# Side-chain substitutions in a minibinder against nuclease harbi1

The target is nuclease harbi1 from Endopterygota, possibly a single domain of the protein.

Target sequence: MIPARNQLLSVLWLLATPDSYRSVADRFGMGKSSLSNCFMRVIEALNDIADDIIVWPTGDKLLTVKEKFRKNGGLPDVIGAIDGTDIEVKGPKEHTQFYINRKKRFNITLQAVCDSQLSFTDCFAGFAGSVGDLRVFRNSDVWHAVQENRRAFFPDQEFIIGDKAYPVLTWCIPPFRNLGNLTQAQQKFNQTLSKMRQVIERAFALLKGRWRRLKYLDMNRDDMIPFTIIACCVLHNICLDGVNDAIDDFIDEGSDDIINNNEVFQEVIIENDADGEIKRNYLVTLVS

Starting minibinder: MKKKKKFKKLFFRISPKTLPKLILIAYKITGDEEEAKEAAEEAEELFKEYFDANYDADGNERE

Computed backbone of the complex, before any changes:
Amino acid sequence: MIPARNQLLSVLWLLATPDSYRSVADRFGMGKSSLSNCFMRVIEALNDIADDIIVWPTGDKLLTVKEKFRKNGGLPDVIGAIDGTDIEVKGPKEHTQFYINRKKRFNITLQAVCDSQLSFTDCFAGFAGSVGDLRVFRNSDVWHAVQENRRAFFPDQEFIIGDKAYPVLTWCIPPFRNLGNLTQAQQKFNQTLSKMRQVIERAFALLKGRWRRLKYLDMNRDDMIPFTIIACCVLHNICLDGVNDAIDDFIDEGSDDIINNNEVFQEVIIENDADGEIKRNYLVTLVS
Amino acid sequence: MKKKKKFKKLFFRISPKTLPKLILIAYKITGDEEEAKEAAEEAEELFKEYFDANYDADGNERE
């Protein structure tokens, strides 16, 4: 049995660097197959504790998150920012020979909610990047959990803020779509949301900058890809509880200038809630 | 092709808040509380040891 410290460290090193499995295995004095086994054990261990580490804010923490978001942008009752990011992965093993020479980029989507301190409070991984943010949202665990017990997540007037791909709900508020007719108040509201949502962009940059394996996740086990993404989210939250004297360096590392936001414009399919639209219009009055 | 320094910063630091969570991870691997504690407590120092052996203060690979 490889010592526990070597199992833990080799996998952490593998996740934090772009190094090959062979290079990491050699560095830690183990065989490549042994590193693969260690990888699966550590990823499983991280996923097993995910519910203890990626936790929706309640009680006093809920109040703290609302206050910190209010200081950032001025809107009350915001408890999270939601967005998706793409994790580039190696293409499917079954490529036809007609596609061998094509540079197809394959992506797995991570949808996450973060608080005002860059910690993830919800993570959902596994959908192909081509699916689109709205469809991922409607099929996500957080969507289903809120349908079953909304007040467990949003006890009163709390809501999360999303980009324009998300529906208008009493608990999820996107900006107004720019159809050429926005009032000045609506434009200011959109600017306020954009400022407050910077936390989720920074959280994704930190995630990918610290756990650099996520910039291109080259894995033989396709079934382990979503679990590897979640494991890095767990590690992200663990590290945020620690000493963060290099956090801006990691954010810079994860902030690629060439990142394509896979913003699929879904103007045809928007299922807004009338009460959500009334709430959004009220929120406009608070920042105008 | 953009050329970058290899490895710049130690990616995590142990603290009173992070250590219990590292112990939980190591316990899932070992099933042994004492071994898990030792593994988690040694993690940062072992990382520093590997980093210093392979990289200089600017993050450039040695040799």
């Amino acid at each position: 049995m490889i010592p526990a410290r070597n199992q833990l460290l080799s996998v952490l090193w593998l996740l934090a660097t772009p190094d090959s499995y062979r290079s990491v295995a050699d560095r830690f004095g183990m065989g490549k197959s042994s590193l693969s086994n260690c990888f699966m054990r550590v990823i499983e261990a991280l996923n097993d504790i995910a519910d203890d580490i990626i936790v929706w804010p309640t009680g006093d923490k809920l109040l703290t998150v609302k206050e910190k978001f209010r200081k950032n942008g001025g809107l009350p009752d915001v408890i999270g920012a939601i967005d998706g990011t793409d994790i580039e992965v190696k293409g499917p093993k079954e490529h036809t020979q007609f596609y061998i020479n094509r540079k197809k980029r394959f992506n797995i989507t991570l949808q996450a909610v973060c608080d005002s301190q860059l910690s993830f409070t919800d993570c959902f991984a596994g959908f192909a990047g081509s699916v689109g943010d709205l469809r991922v949202f409607r099929n996500s665990d957080v969507w289903h959990a809120v349908q079953e017990n909304r007040r467990a997540f949003f006890p009163d007037q709390e809501f999360i803020i999303g980009d324009k791909a998300y529906p208008v709900l009493t608990w999820c508020i996107p900006p107004f779509r720019n159809l050429g007719n926005l009032t000045q108040a609506q434009q200011k509201f959109n600017q306020t949301l954009s400022k407050m949502r910077q936390v989720i962009e920074r959280a994704f940059a930190l995630l990918k900058g610290r756990w650099r394996r996520l910039k291109y996740l080259d894995m033989n086990r396709d079934d382990m890809i979503p679990f590897t993404i979640i494991a890095c989210c767990v590690l992200h939250n663990i590290c945020l509880d620690g000493v963060n004297d290099a956090i801006d360096d990691f954010i810079d590392e994860g902030s690629d200038d060439i990142i394509n936001n896979n913003e699929v414009f879904q103007e045809v399919i928007i299922e807004n809630d009338a009460d959500g639209e009334i709430k959004r219009n009220y929120l406009v009055t608070l920042v105008s | 092709m953009k050329k970058k320094k290899k490895f710049k910063k130690l990616f995590f630091r142990i603290s009173p808040k992070t250590l219990p969570k590292l112990i939980l991870i190591a316990y899932k691997i070992t099933g042994d509380e004492e071994e898990a504690k030792e593994a988690a407590e040694e993690a940062e120092e072992l990382f520093k040891e590997y980093f210093d052996a392979n990289y200089d203060a600017d993050g450039n690979e040695r040799e």

All structures and outcomes here come from computational prediction, and no affinity has been measured.

## Helices 2 and 3 of the binder

The first variant, A26->L, replaces a helix 2 alanine that has no steady contact with the target. The substitution is predicted to be stabilizing for binding, and the variant becomes the incumbent, the best design so far. L26 reaches target A4 and L8, while binder T30, E35 and A39 lose A4. The longer side chain probably covers a hydrophobic patch that alanine cannot reach.

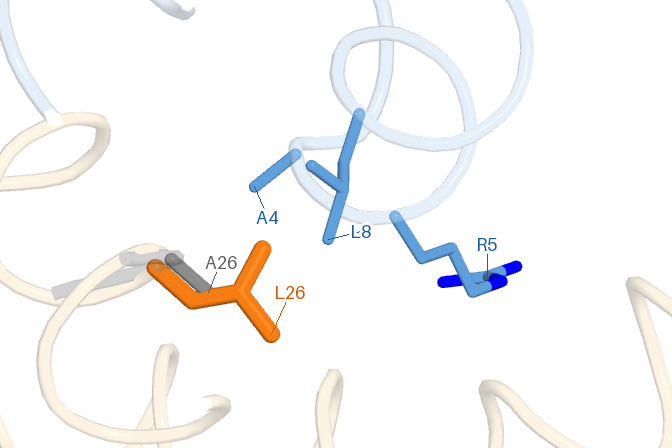
A26->L beside target A4, R5 and L8, with the old side chain in gray, the new one in orange and target residues in blue. Dashes in these pictures mark polar contacts in a single prediction; the text goes by what most predictions agree on, which may be fewer bonds.

In K6->R/L24->T/A43->I, only L24, which rests against target I49, begins with a steady contact. Predicted affinity goes up, and all three substitutions are carried forward. I43 now lies against target R5 and L9, whereas T24 only grazes I49 and R6 remains free. Added nonpolar contact from helix 3 is a plausible cause, although no substitution is tested separately.

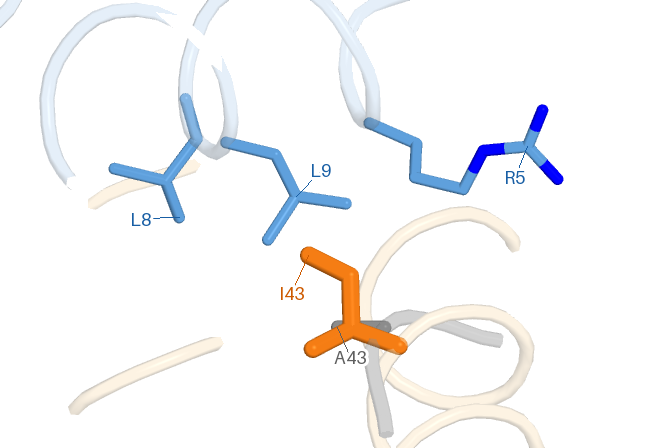
A43->I with target R5, L8 and L9.

## Helix 1 and the adjoining loop

F12->R replaces a loop phenylalanine that lies against target C239. Compared with the incumbent, this variant is predicted to bind more weakly, and it is set aside. R12 finds no steady partner, the pose shifts, and binder R13 loses target V243 and its salt bridge to D245. In this setting, arginine seems to give up a hydrophobic contact without replacing it.

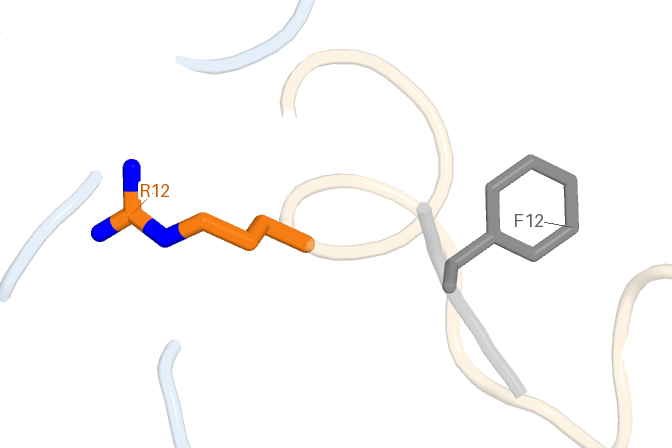
F12->R, with the old binder laid onto the new pose and no target residue near enough to be drawn.

K4->E/F12->R pairs the same exchange beside target C239 with a charge reversal at K4, which has no steady contact. The variant shows better predicted binding and becomes the incumbent. In a shifted pose, R12 rests against target V243 and hydrogen-bonds to its backbone. Binder E4 and K3 meet target W13, K3 forms a salt bridge with target D19, and binder R6 bonds to the backbone of target A16. Since F12->R alone fares worse, E4 appears to enable an arrangement that suits arginine, though K4->E is never tried by itself.

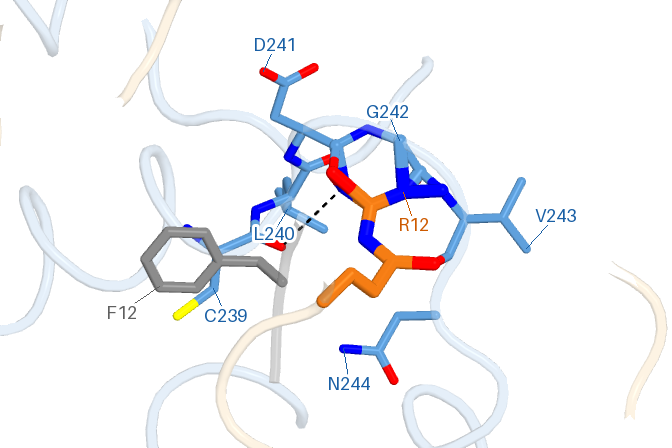
F12->R beside target C239 through N244, with the old binder laid onto the new pose.

R6->K/R12->F/K21->R alters three basic residues. R6 bonds to the backbone of target A16 and G209, lies against R212 and F250, and pairs with E253, while R12 holds target V243 and K21 touches target I53. The predicted verdict is destabilizing, so the incumbent stays. K6 and F12 make only glancing contacts, although R21 gains a salt bridge to target D241. Losing the guanidinium hydrogen bonds may matter, but the substitutions cannot be separated here.

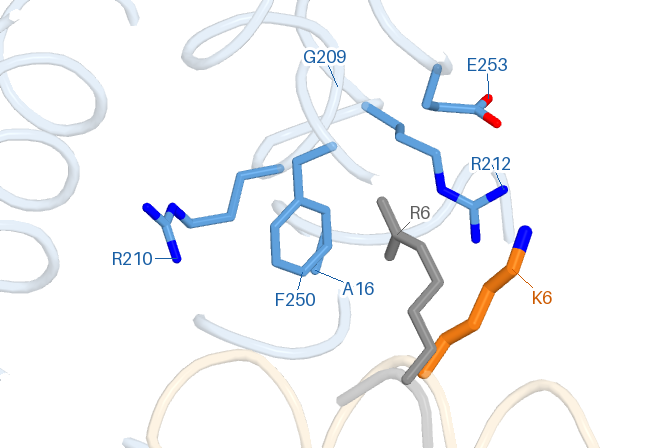
R6->K with target A16, G209, R210, R212, F250 and E253.

F7->Y adds a hydroxyl to a helix 1 ring that sits against target L9, L12 and W13. Predicted affinity goes down, and F7 is kept. The pose shifts, leaving Y7 against target L9 and F28 and breaking the links from binder K3 and R6 to target W13, D19 and A16. The hydroxyl is probably ill suited to the original nonpolar site.

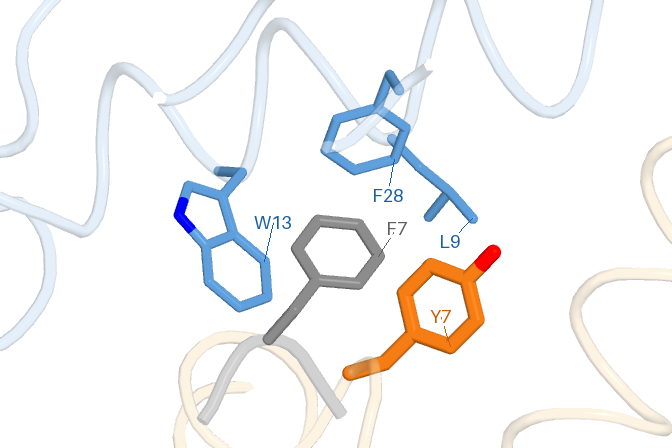
F7->Y with target L9, W13 and F28, the old binder laid onto the new pose.

L10->Y enlarges a leucine that contacts target A16, R210, W211 and F250, and whose backbone bonds to R210. This variant is predicted to bind far more weakly than the incumbent and is dropped. It cannot be placed reliably on the target, so its contacts are unknown. The site may be shaped too closely around leucine to admit a ring.

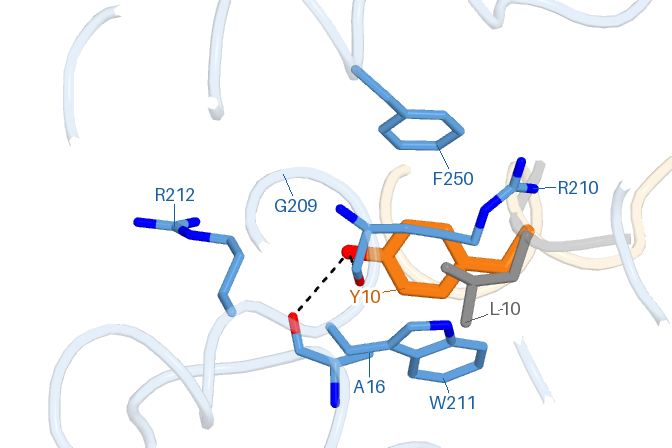
L10->Y with target A16, G209, R210, W211, R212 and F250.

## The helical faces

L22->Y changes a helix 2 residue that only brushes target L8. The variant shows much poorer predicted binding, and L22 stays. Y22 and binder K21 both gain contact with target I238, so the contacts do not explain the decline.

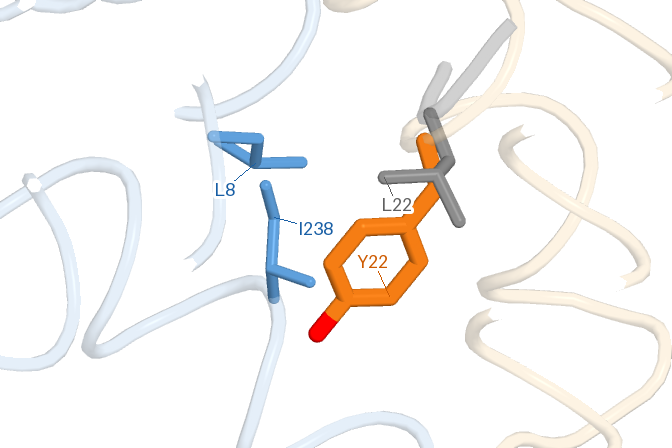
L22->Y with target L8 and I238.

L10->M/T24->I/F47->Y combines a change at the target's W211 and F250 site with changes to T24 and F47, which skim target I49 and L9, respectively. The set is predicted to be strongly destabilizing and is not retained. In a shifted pose, M10 lies against target L9, L12 and W13, I24 still hardly reaches I49, and Y47 has no steady partner. Loss of the leucine's fit would agree with the L10->Y result, but the other substitutions may contribute.

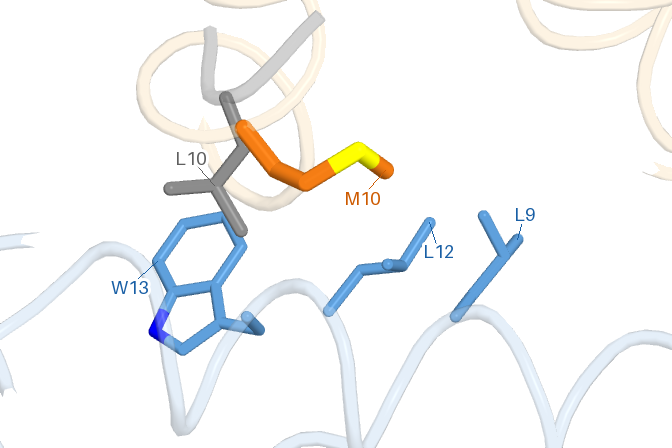
L10->M with target L9, L12 and W13, the old binder laid onto the new pose.

A39->G removes a helix 3 methyl group that touches target A4 and R5. Predicted affinity is essentially flat, and the incumbent keeps A39. G39 only grazes R5, but binder I29 now touches target A4 and binder E35 bonds to its backbone. These neighbors may make up for the missing methyl.

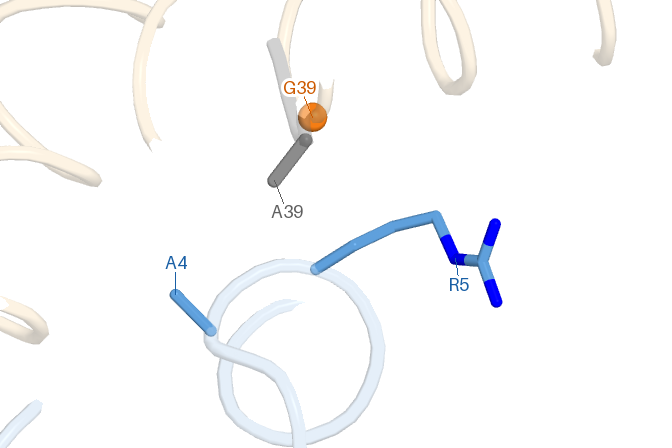
A39->G with target A4 and R5.

K21->R, now on its own, replaces the helix 2 lysine beside target I53. Against the incumbent, the variant is predicted to bind far more weakly, and lysine is retained. R21 touches target I53 and I238, yet the pose shifts and binder K3 and R6 lose their links to target W13, D19 and A16. Both variants carrying R21 fare worse, which suggests that preserving the charge is not enough at this position.

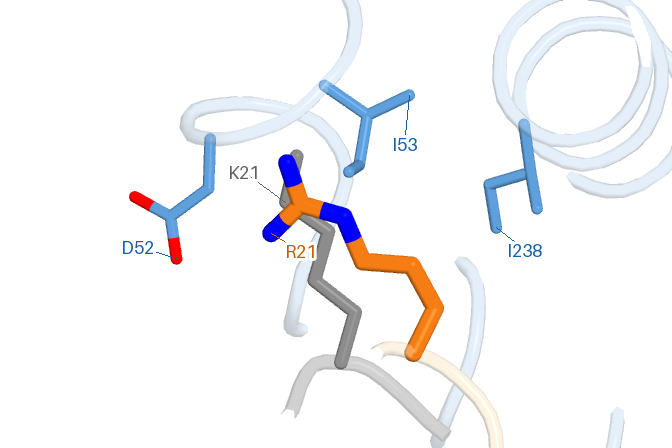
K21->R with target D52, I53 and I238.

## Around target residues 239 to 250

K9->L replaces a helix 1 lysine lying against target A246 and F250. The variant shows better predicted binding and takes over as the incumbent. L9 keeps the same partners, while binder R6 gains a bond to the backbone of target R210 and binder R12 gains contact with target D245. Leucine probably suits this nonpolar surface because it covers it without bringing a charge.

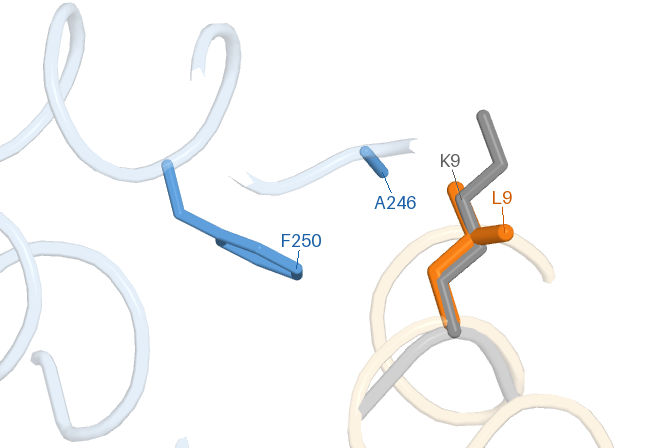
K9->L with target A246 and F250.

R13->D reverses the charge of a loop residue that has no steady contact in the incumbent. The predicted effect is strongly destabilizing, so R13 remains. D13 forms a salt bridge with target R210, touches C239 and bonds to the backbone of V243 and N244. However, binder F11, R12 and I25 lose target C239, D245 and L8, respectively. The new polar contacts apparently cost more in established packing than they return.

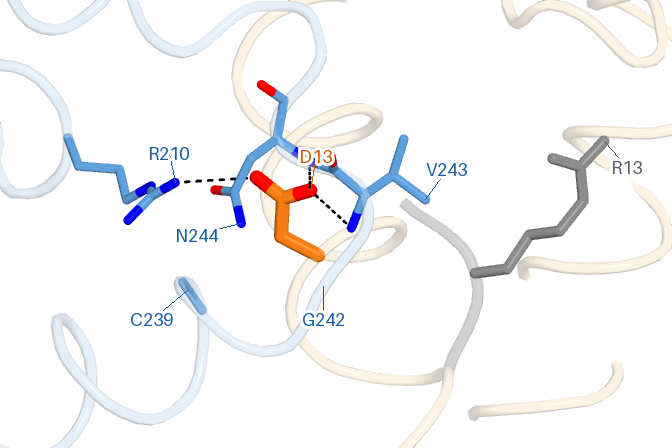
R13->D with target R210, C239, G242, V243 and N244, the old binder laid onto the new pose.

S15->N enlarges a loop serine that lightly touches target D241 and G242. Predicted affinity falls, and the substitution is discarded. N15 rests against target G242 and bonds to the backbone of V243, but the pose shifts and binder K3 and R6 again lose target W13, D19 and A16. The local gain seems to come at the expense of helix 1.

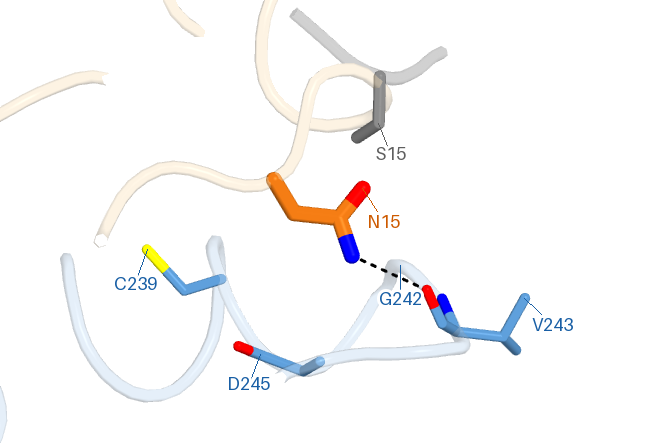
S15->N with target C239, G242, V243 and D245, the old binder laid onto the new pose.

## Hydrophobic contacts of the helices and loop

I25->K/F47->L changes I25, which sits among target L8, L46 and I49, and F47, which skims target L9. The variant is predicted to bind far more weakly than the incumbent and is set aside. No reliable placement on the target emerges. A charge among aliphatic side chains is a likely liability, although a contribution from L47 cannot be excluded.

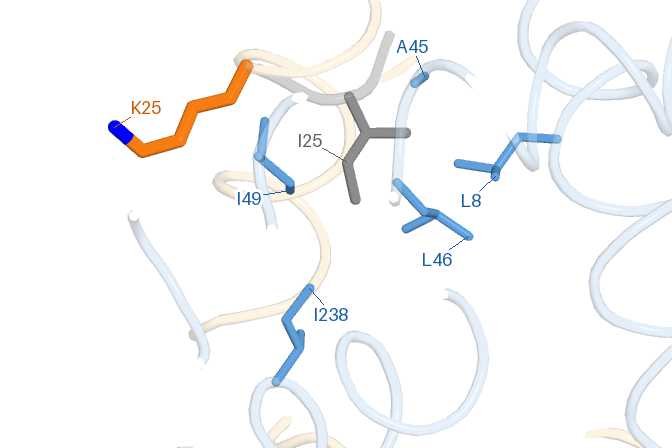
I25->K with target L8, A45, L46, I49 and I238, the variant laid onto the earlier design's pose.

F11->L/R12->M replaces F11, which lies against target L12 and C239, and R12, which touches target V243 and forms a salt bridge with D245. The variant shows much poorer predicted binding, leaving the incumbent in place. L11 only brushes target L12, M12 has no steady partner, and binder L9 loses target F250. The smaller hydrophobe and the lost charge may both contribute.

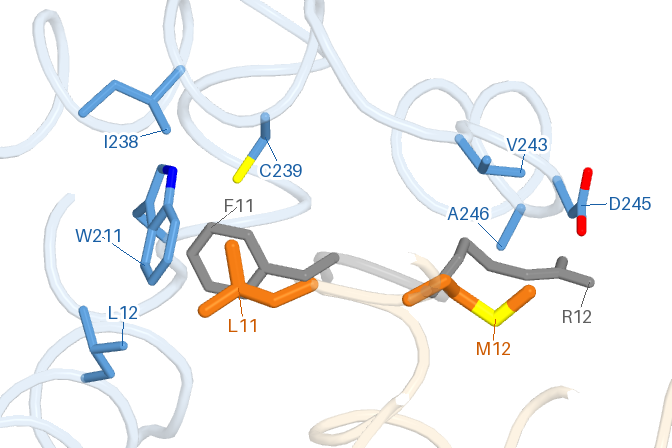
F11->L/R12->M with target L12, W211, I238, C239, V243, D245 and A246.

## The interface as a whole

The best design carries K4->E/K6->R/K9->L/F12->R/L24->T/A26->L/A43->I. It is predicted to bind far better than the starting design, with a confidently modelled interface.

Final sequence: MKKEKRFKLLFRRISPKTLPKLITILYKITGDEEEAKEAAEEIEELFKEYFDANYDADGNERE

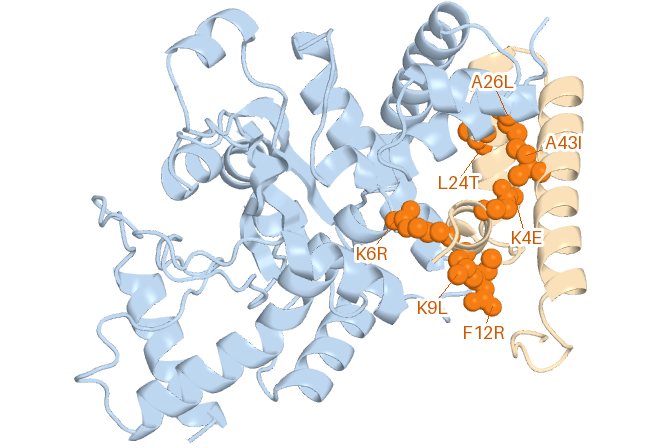
The whole final complex, with the target in pale blue, the binder in pale orange and side chains that differ from the start as orange spheres.

The predictions favor closely fitted nonpolar side chains along helix 1. Binder F7 covers target L9, L12 and W13, binder L9 and L10 cover the surface around target A246, W211 and F250, and binder F11 meets target L12 and C239. On the other helices, they favor aliphatic residues at binder positions 25, 26 and 43, facing target A4, R5, L8, L9, L46 and I49. Position 39 tolerates either alanine or glycine.

Charged residues complete the modelled interface. Binder K3, E4, R6, R12 and K21 pair with target D19, R27, E253, D245 and D241, respectively, and R6 also bonds to the target backbone. Arginine at position 12 is favored only in the company of E4.

The predictions argue against tyrosine at binder positions 7, 10 and 22, aspartate at 13, asparagine at 15, arginine at 21 and, less certainly, a charge at 25. More generally, they disfavor substitutions that win a local contact while displacing the binder's established ones.